# Designing a minibinder against bis(5'-nucleosyl)-tetraphosphatase

A surface that mixes greasy side chains with charged ones poses a double problem: a binder must cover the nonpolar atoms without stranding polar groups away from water. The site studied here, on the asymmetrical bis(5'-nucleosyl)-tetraphosphatase of an unclassified Eubacteriales bacterium, was such a surface. All structures and binding effects described below were computed, not measured.

Target sequence: MKYEKSCGAVIYRHNEDKIEYLLVFNKKAGANGHWGFPKGHKEGTENEYETAQREIFEEIGISVVFCGNTRAVTTYSPKEGIKKDAVYFLATPKSGQEIKLQHSEIAEYSWCSPEKARILLTYDAPVLDKIEKSM

Starting binder, 94 residues: GEIIAEKEISTDSESKIYLTSKLEPIGNNRVLVTLKLEKKNGSSVSELDLEGVVIYDDPSELDDDPSSSGGFPRVRAKALDKFEDPIEEFIKSN

Predicted structure:
Amino acid sequence: MKYEKSCGAVIYRHNEDKIEYLLVFNKKAGANGHWGFPKGHKEGTENEYETAQREIFEEIGISVVFCGNTRAVTTYSPKEGIKKDAVYFLATPKSGQEIKLQHSEIAEYSWCSPEKARILLTYDAPVLDKIEKSM
Amino acid sequence: GEIIAEKEISTDSESKIYLTSKLEPIGNNRVLVTLKLEKKNGSSVSELDLEGVVIYDDPSELDDDPSSSGGFPRVRAKALDKFEDPIEEFIKSN
Repeated sequence: MKYEKSCGAVIYRHNEDKIEYLLVFNKKAGANGHWGFPKGHKEGTENEYETAQREIFEEIGISVVFCGNTRAVTTYSPKEGIKKDAVYFLATPKSGQEIKLQHSEIAEYSWCSPEKARILLTYDAPVLDKIEKSM
Repeated sequence: GEIIAEKEISTDSESKIYLTSKLEPIGNNRVLVTLKLEKKNGSSVSELDLEGVVIYDDPSELDDDPSSSGGFPRVRAKALDKFEDPIEEFIKSN
């Protein structure tokens, strides 16, 4: 049994008086795409927050502030013999930044109301449910 | 073709909201969109039907697999933006 870990974040902002979540459209050449949250594989001696911060910067070009100790984990088997944890933190973007997509991996982004996010998320609506309980 | 996706959208634990979408490309970077939202709260059922046309920018927005999300997920995002206000009002209503 091999174990893998990815770390990312549910990134939110207030637009006027409403919460919006940042979704990304994951699209690699030759593969189907889907809406999700930014995340990526843990590398080297990184802790989970370091992984999340690095992957968010690589994929969408921004840095975030992690909120409290909010953490959600999903566990699944991407293929036989592999067990994977996807860890998501709650975060807000640092001020004064523009999103710059890594187009080899991310085709699009959208700031979504909670309802739009749940409609669009292919796999990760349960992650949003867990995160929102701690908000 | 007709692509139907049913998604449960929960705004609280007592009501369940379902979205069904039909997305039909009609040429010239246009997609005919039909959305149906149903709200079930115990024995009560209410619904909202929306129809319109959205424009997409890149032909690859139609290349996405219509898997469990009900097809054309990037066009679906644009459709939700087009109807944001009536959808939000419907979700919030009792």

The target offered nonpolar surface at F25, W35, I119 and L120, charges at K27, E108, E115 and K116, and a loop containing N32 and G33. The binder met it with a helix, two strands and a loop of its own. Each round mutated the best design so far, called the baseline, and only improvements were carried forward.

## Round 1: R76H/L80N

In the binder's helix, R76 grazed target I119 and L120, while L80 rested against both and against target K116. By the model's reckoning, the R76H/L80N variant was a far weaker binder than the baseline. It could not be placed reliably on the target. Putting a polar amide on a nonpolar patch was a plausible cause, but neither mutation was tested alone.

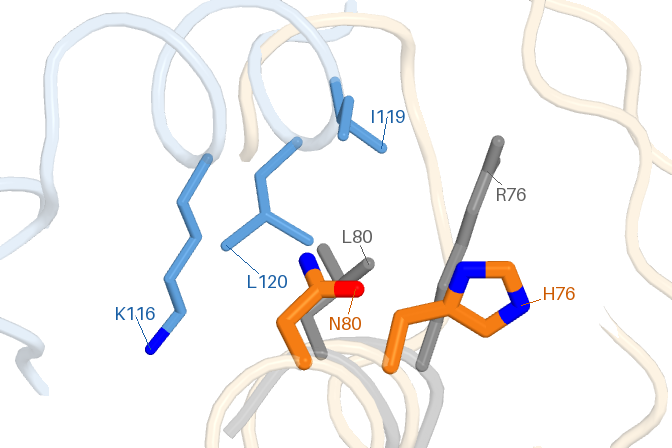
R76H/L80N overlaid on the earlier pose, with old side chains gray, new ones orange, and target K116, I119 and L120 blue. Dashes in these pictures mark polar contacts in a single prediction; the description keeps to bonds found in a majority of the models.

## Round 2: D81E

Binder D81, also in the helix, formed a salt bridge with target K116. The D81E mutation was predicted to leave the binder much less able to bind. No dependable bound structure emerged. Since glutamate keeps the charge and adds only a methylene, side-chain geometry probably mattered here.

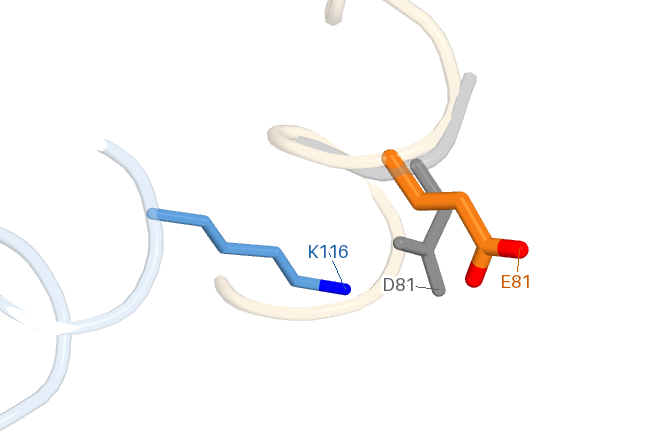
D81E beside target K116.

## Round 3: S68I

S68 lay in the binder's loop and had no lasting contact with the target. Here is what S68I did in the calculation: it raised predicted affinity, and the variant became the baseline.

I68 only brushed target N32 and T122, but its neighbours gained contacts. Binder D64 formed a salt bridge with target K27 and a hydrogen bond to the backbone of G33, and binder D65 made a backbone hydrogen bond to target N32. The larger side chain may have favored a loop shape that presented these groups better.

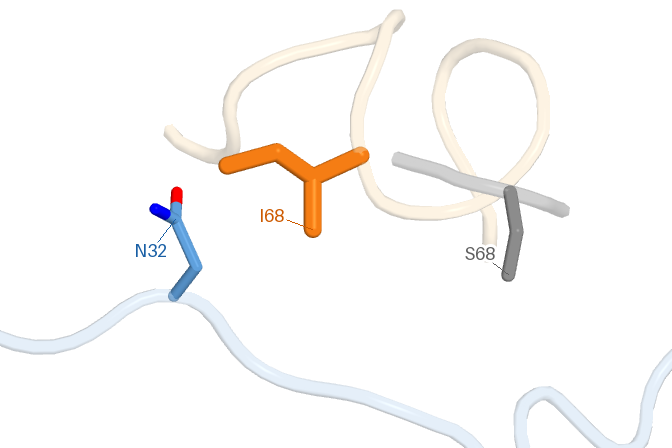
S68I near target N32, with the old binder overlaid on the new pose.

## Round 4: K7L/D81Y

K7, on the binder's first strand, lay against target I119 and hydrogen-bonded to the backbone of L121, while binder D81 paired with target K116. In silico, K7L/D81Y was expected to lower affinity sharply. The model found no convincing complex. Leucine cannot donate a side-chain hydrogen bond and tyrosine lacks the negative charge, so either change could have been responsible.

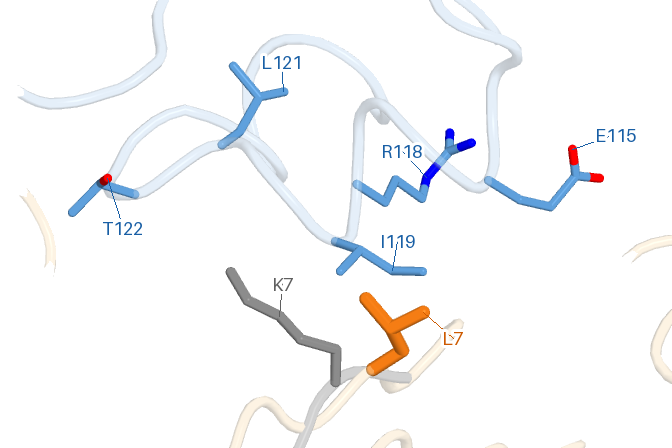
K7L overlaid on the earlier pose, near target E115, R118, I119, L121 and T122.

## Round 5: D65A/D81E

Binder D65 made its backbone hydrogen bond to target N32, and binder D81 its salt bridge to target K116. In the computational screen, D65A/D81E was predicted to weaken binding greatly.

A65 rested on target N32, and E81 still reached K116. However, binder D64 and S69 lost their hydrogen bonds to target G33, and binder R74 lost its salt bridge to target E108. Keeping one ion pair apparently did not ensure that the rest of the interface stayed aligned.

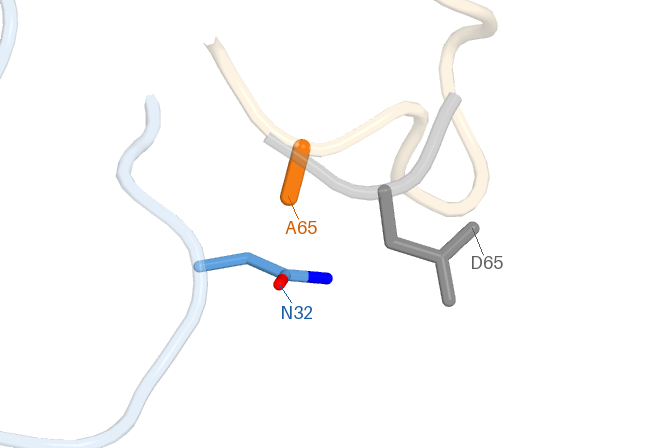
D65A beside target N32.

## Round 6: E88T

E88, late in the binder's helix, formed a salt bridge with target K18. For the E88T variant, the predicted strength of binding shrank. T88 made only glancing contact with target E115, and the links from binder S69 to target G33 and binder R74 to target E108 disappeared. In this setting, threonine seemed to offer too little in return for the lost ion pair.

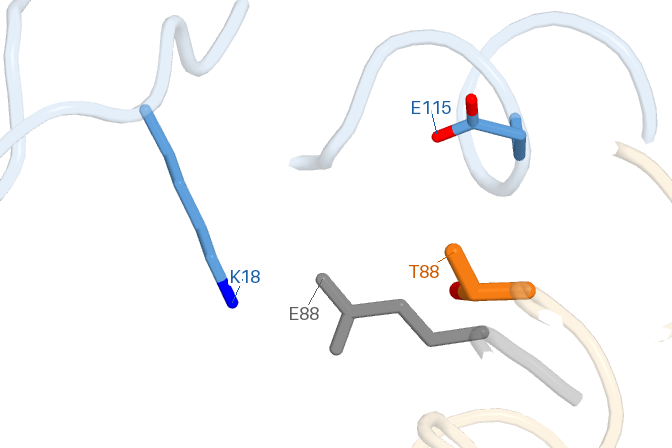
E88T with target K18 and E115.

## Round 7: I68P

Binder I68 lightly touched target N32 and T122. The model rated the I68P variant a weaker binder than the baseline. P68 sat more firmly against T122, yet binder D64 and S69 lost their hydrogen bonds to target G33, and binder D65 traded its backbone bond to target N32 for simple packing. Proline restricts the backbone and probably bent the loop away from its bonding geometry.

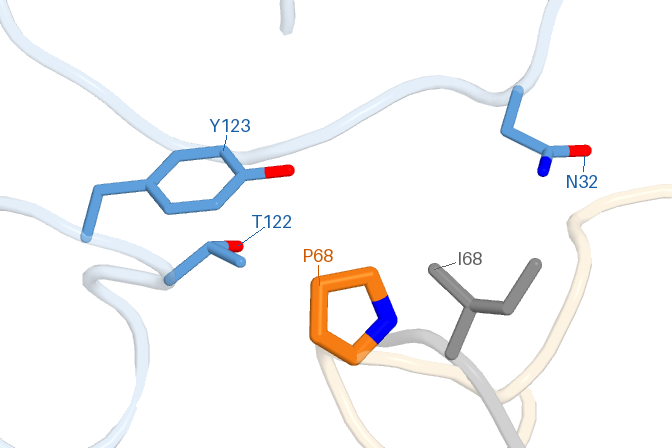
I68P with target N32, T122 and Y123.

## Round 8: I9E

I9, on the binder's first strand, leaned on target E115 and I119. The I9E mutation was expected to leave the binder far less able to bind. E9 still met I119, but binder K7 lost its hold on target I119 and L121, and binder D64 its bond to target G33. A carboxylate was probably costly on this nonpolar surface, particularly near the acidic target E115.

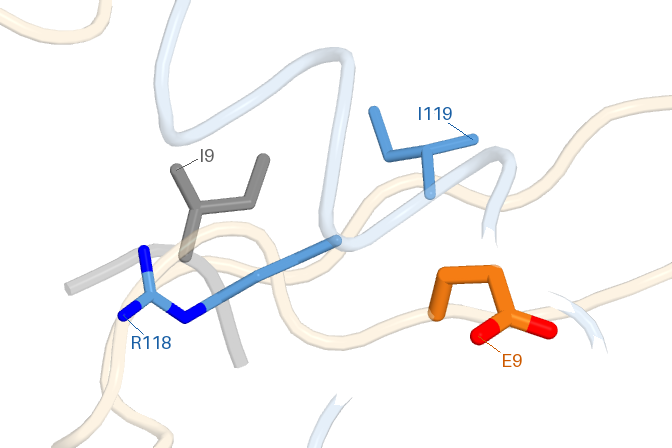
I9E near target R118 and I119, with the old binder overlaid on the new pose.

## Round 9: D64S

Binder D64 touched target F25, K27 and N32, with a salt bridge to K27 and a hydrogen bond to the G33 backbone. What D64S did to predicted affinity was to lower it steeply.

S64 merely grazed target N32 and the whole binder shifted, losing further loop hydrogen bonds and the contact between its L19 and target I119. Short, neutral serine could not replace a carboxylate that had probably anchored the loop.

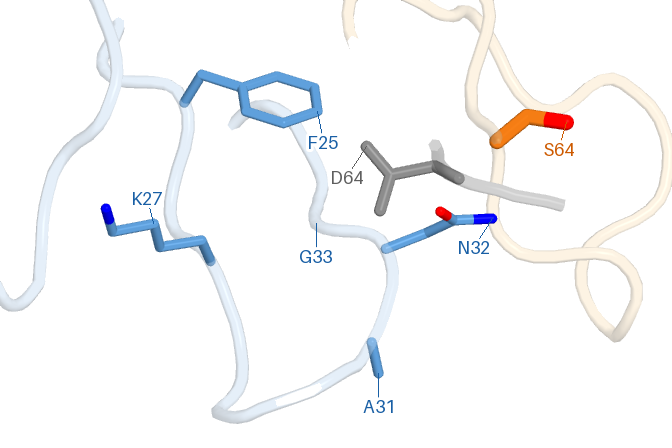
D64S with target F25, K27, A31, N32 and G33.

## Round 10: D65S

The next binder residue, D65, made a backbone hydrogen bond to target N32. In silico, D65S was expected to reduce affinity by a wide margin. S65 only skimmed target N32 and G33. Binder D64 lost its bonds to target K27 and G33, and binder S69 also let go of G33. The aspartate at 65 may therefore have helped organize the surrounding loop.

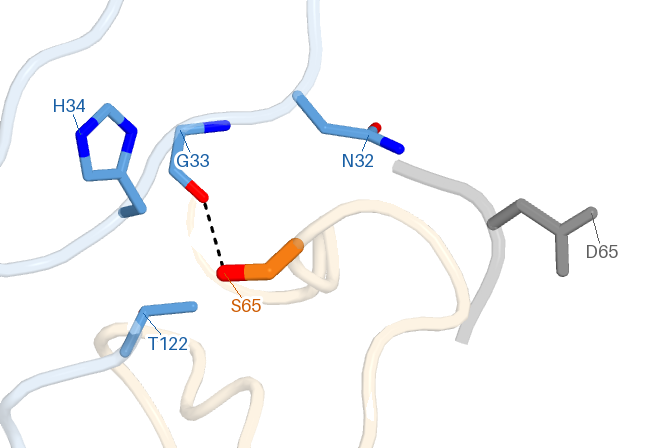
D65S near target N32, G33, H34 and T122, with the old binder overlaid on the new pose.

## Round 11: L80Y/K92L

Binder L80 covered target K116, I119 and L120, while K92, farther along the binder's helix, sat near the like charge of target K18. In the screen, L80Y/K92L was predicted to weaken binding severely. No trustworthy placement was found. Removing a repulsion would ordinarily help, so crowding by tyrosine was a reasonable suspicion, although the two effects were not separated.

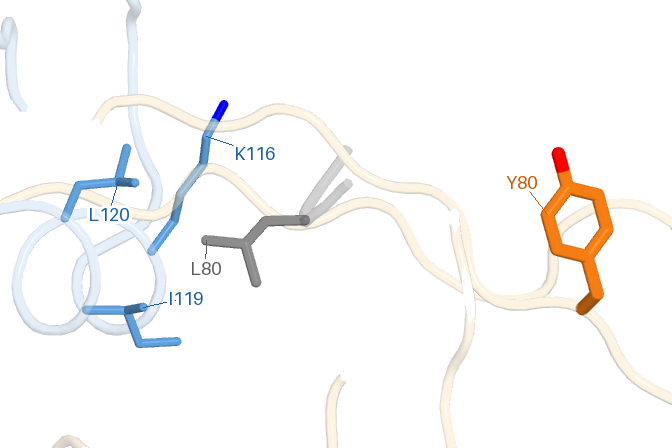
L80Y overlaid on the earlier pose, near target K116, I119 and L120.

## Round 12: A77V

A77 pointed from the binder's helix onto target W35 and L120. For the A77V variant, the computed strength of binding fell drastically. The model no longer settled on a reliable complex. Two extra methyl groups probably did not fit where the helix approached so closely, and valine is also a poorer helix former than alanine.

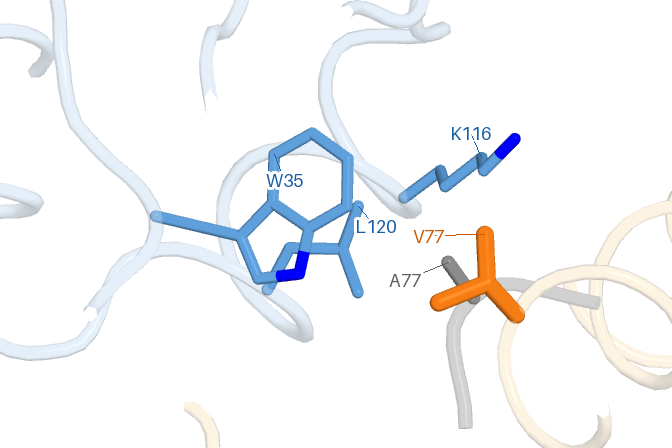
A77V with target W35, K116 and L120.

## Round 13: L23F

L23, on the binder's second strand, made no persistent contact with the target. By the model's estimate, the L23F variant was a stronger binder than the baseline, which it replaced.

F23 also stayed clear of the target. Binder R76 came to rest on target L120, while binder S69 lost its bond to target G33. The ring may have adjusted packing within the binder, but the contacts did not explain the gain.

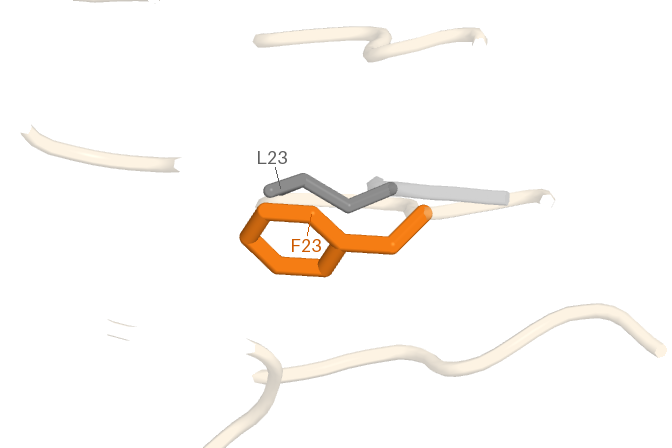
L23F, with no target residue close enough to draw.

## Round 14: I9N/I91L

Binder I9 lay on target I119, and I91, in the binder's helix, on target E115. The I9N/I91L pair was predicted to leave the binder much less able to bind. L91 kept the E115 contact, whereas N9 had no stable partner. Binder K7 lost hydrogen bonds to the target backbone at I119 and L121, and binder R74 parted from target E108. Loss of nonpolar cover at position 9 seemed the likelier cause, though it was not isolated.

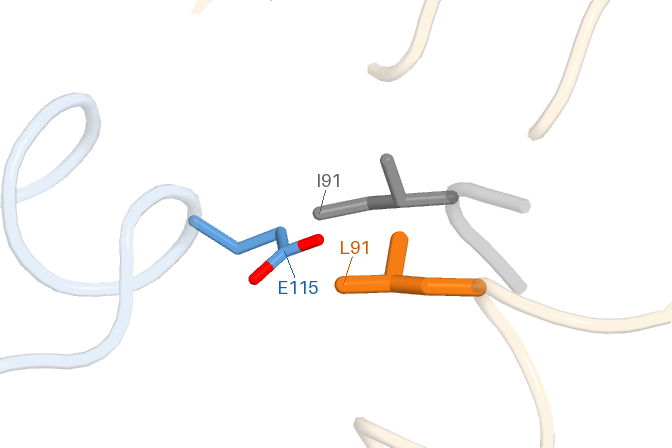
I91L beside target E115.

## Round 15: I9W

Binder I9 still rested on target I119. Here is what I9W did: it left predicted affinity about the same, so isoleucine was retained. W9 spread over target R118 and I119 and hydrogen-bonded to E115. The position apparently had room for a large, mostly nonpolar side chain, although the added contacts brought no clear benefit.

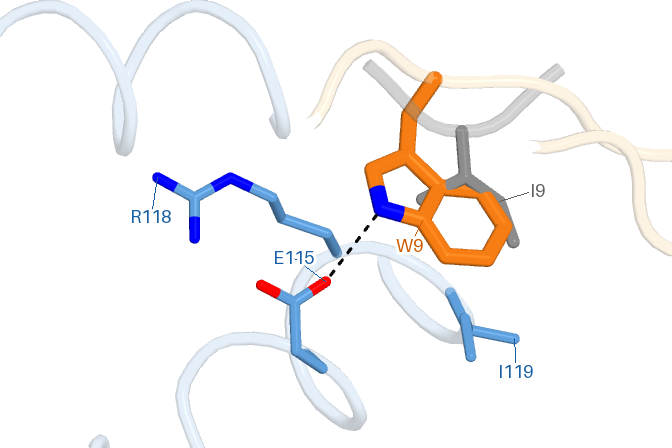
I9W with target E115, R118 and I119.

## Round 16: L80V/E88T

Binder L80 contacted target K116, I119 and L120. Binder E88 paired with target K18 but also lay near the like charge of target E115. In silico, L80V/E88T was expected to raise affinity, and both mutations entered the baseline.

V80 kept its contacts with target K116 and I119, and T88 settled against E115. Binder I9 reached target R118 and binder S10 hydrogen-bonded to target D129, while binder R76 left target L120. A smaller side chain at 80 and less repulsion at 88 may together have let the binder reseat. E88T alone had fared worse on an earlier baseline and L80V was never tried alone, so neither could take sole credit.

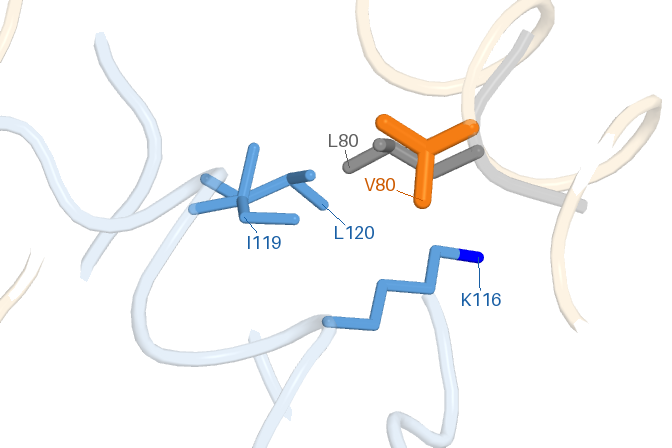
L80V with target K116, I119 and L120.

## Round 17: I68R

Binder I68 now made only faint contact with target N32. In the computational screen, I68R was predicted to leave binding essentially unchanged, and it was not adopted. R68 touched N32 just as lightly. That such different residues performed alike suggested that position 68 acted through loop shape more than through a specific contact.

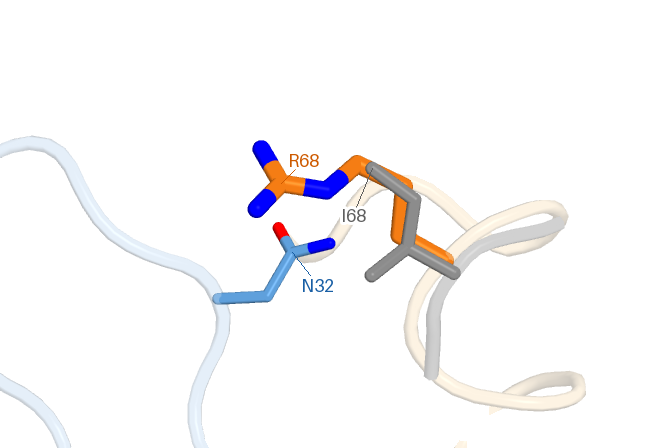
I68R beside target N32.

## Round 18: K7F

Binder K7 lay along target I119 and hydrogen-bonded to the L121 backbone. For the K7F variant, the modelled strength of binding dropped sharply.

F7 kept the I119 contact but not the hydrogen bond. Binder L19 and R76 gained contacts with target I119, while binder S10 and R74 lost their bonds to target D129 and E108, respectively. Lysine probably suited this spot because it combines a nonpolar stem with a hydrogen-bonding tip.

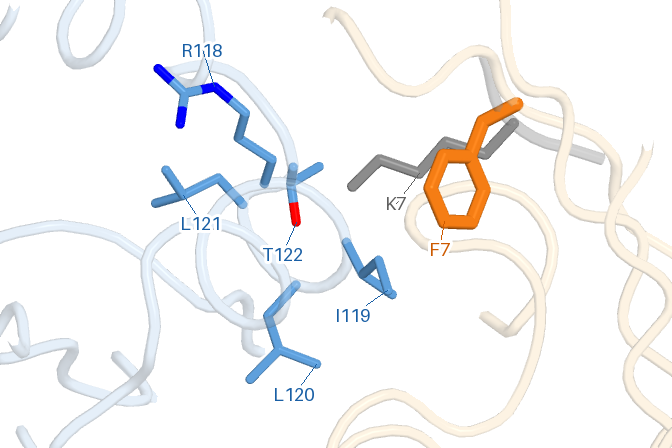
K7F with target R118, I119, L120, L121 and T122.

## Round 19: S10D/D81K

S10, in a binder loop, hydrogen-bonded to target D129, and binder D81 paired with target K116. The model judged the S10D/D81K variant a far weaker binder than the baseline. It gave no credible bound arrangement. Each mutation put a like charge opposite a former partner, so repulsion at either site or both was a likely reason.

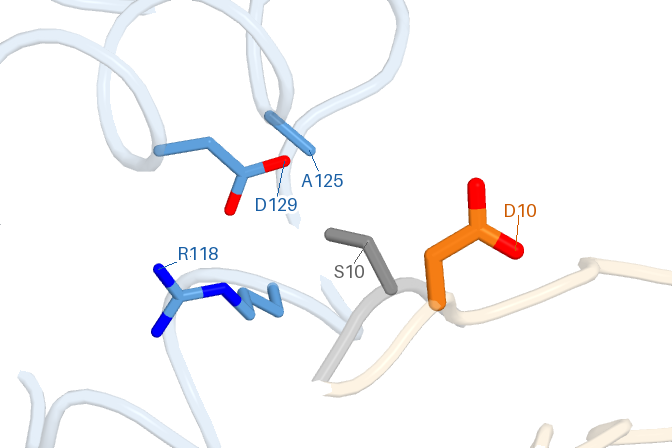
S10D overlaid on the earlier pose, near target R118, A125 and D129.

## The resulting design

The best design carried S68I/L23F/L80V/E88T. It was predicted to bind far better than the starting binder, and its interface was modelled with confidence.

Final sequence: GEIIAEKEISTDSESKIYLTSKFEPIGNNRVLVTLKLEKKNGSSVSELDLEGVVIYDDPSELDDDPSISGGFPRVRAKAVDKFEDPITEFIKSN

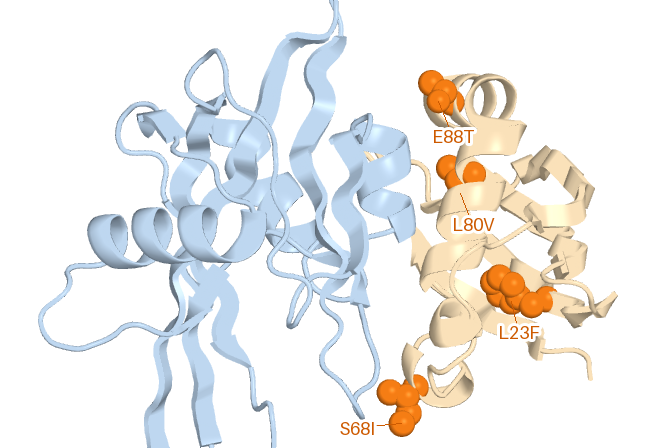
The whole final complex, with the target pale blue, the binder pale orange, and side chains that differ from the start as orange spheres.

## What this target wants from a binder

The predictions favored closely fitted nonpolar cover over target F25, W35, I119 and L120. Binder P73 and R74, which were never varied, covered F25. Position 77 did better with alanine than valine, position 80 worked with an aliphatic residue, and position 9 accepted isoleucine or tryptophan.

Around this patch, the model favored precisely placed polar groups: binder K7 at the backbone of target L121, binder D64 and D65 at target K27, N32 and G33, and binder D81 at target K116. The best design also linked binder R74 to target E108 and binder S10 to target D129. Indirect effects counted too, with isoleucine or arginine preferred at binder position 68 and phenylalanine at 23. Threonine at 88 was favored only in a design that also had V80 and F23.

The predictions argued against glutamate at binder position 9, proline at 68, extra bulk at 77, and the tested replacements of K7, D64, D65 and D81, even the conservative D81E. Asparagine at 9 and asparagine or tyrosine at 80 also looked best avoided, although that evidence came only from paired mutations.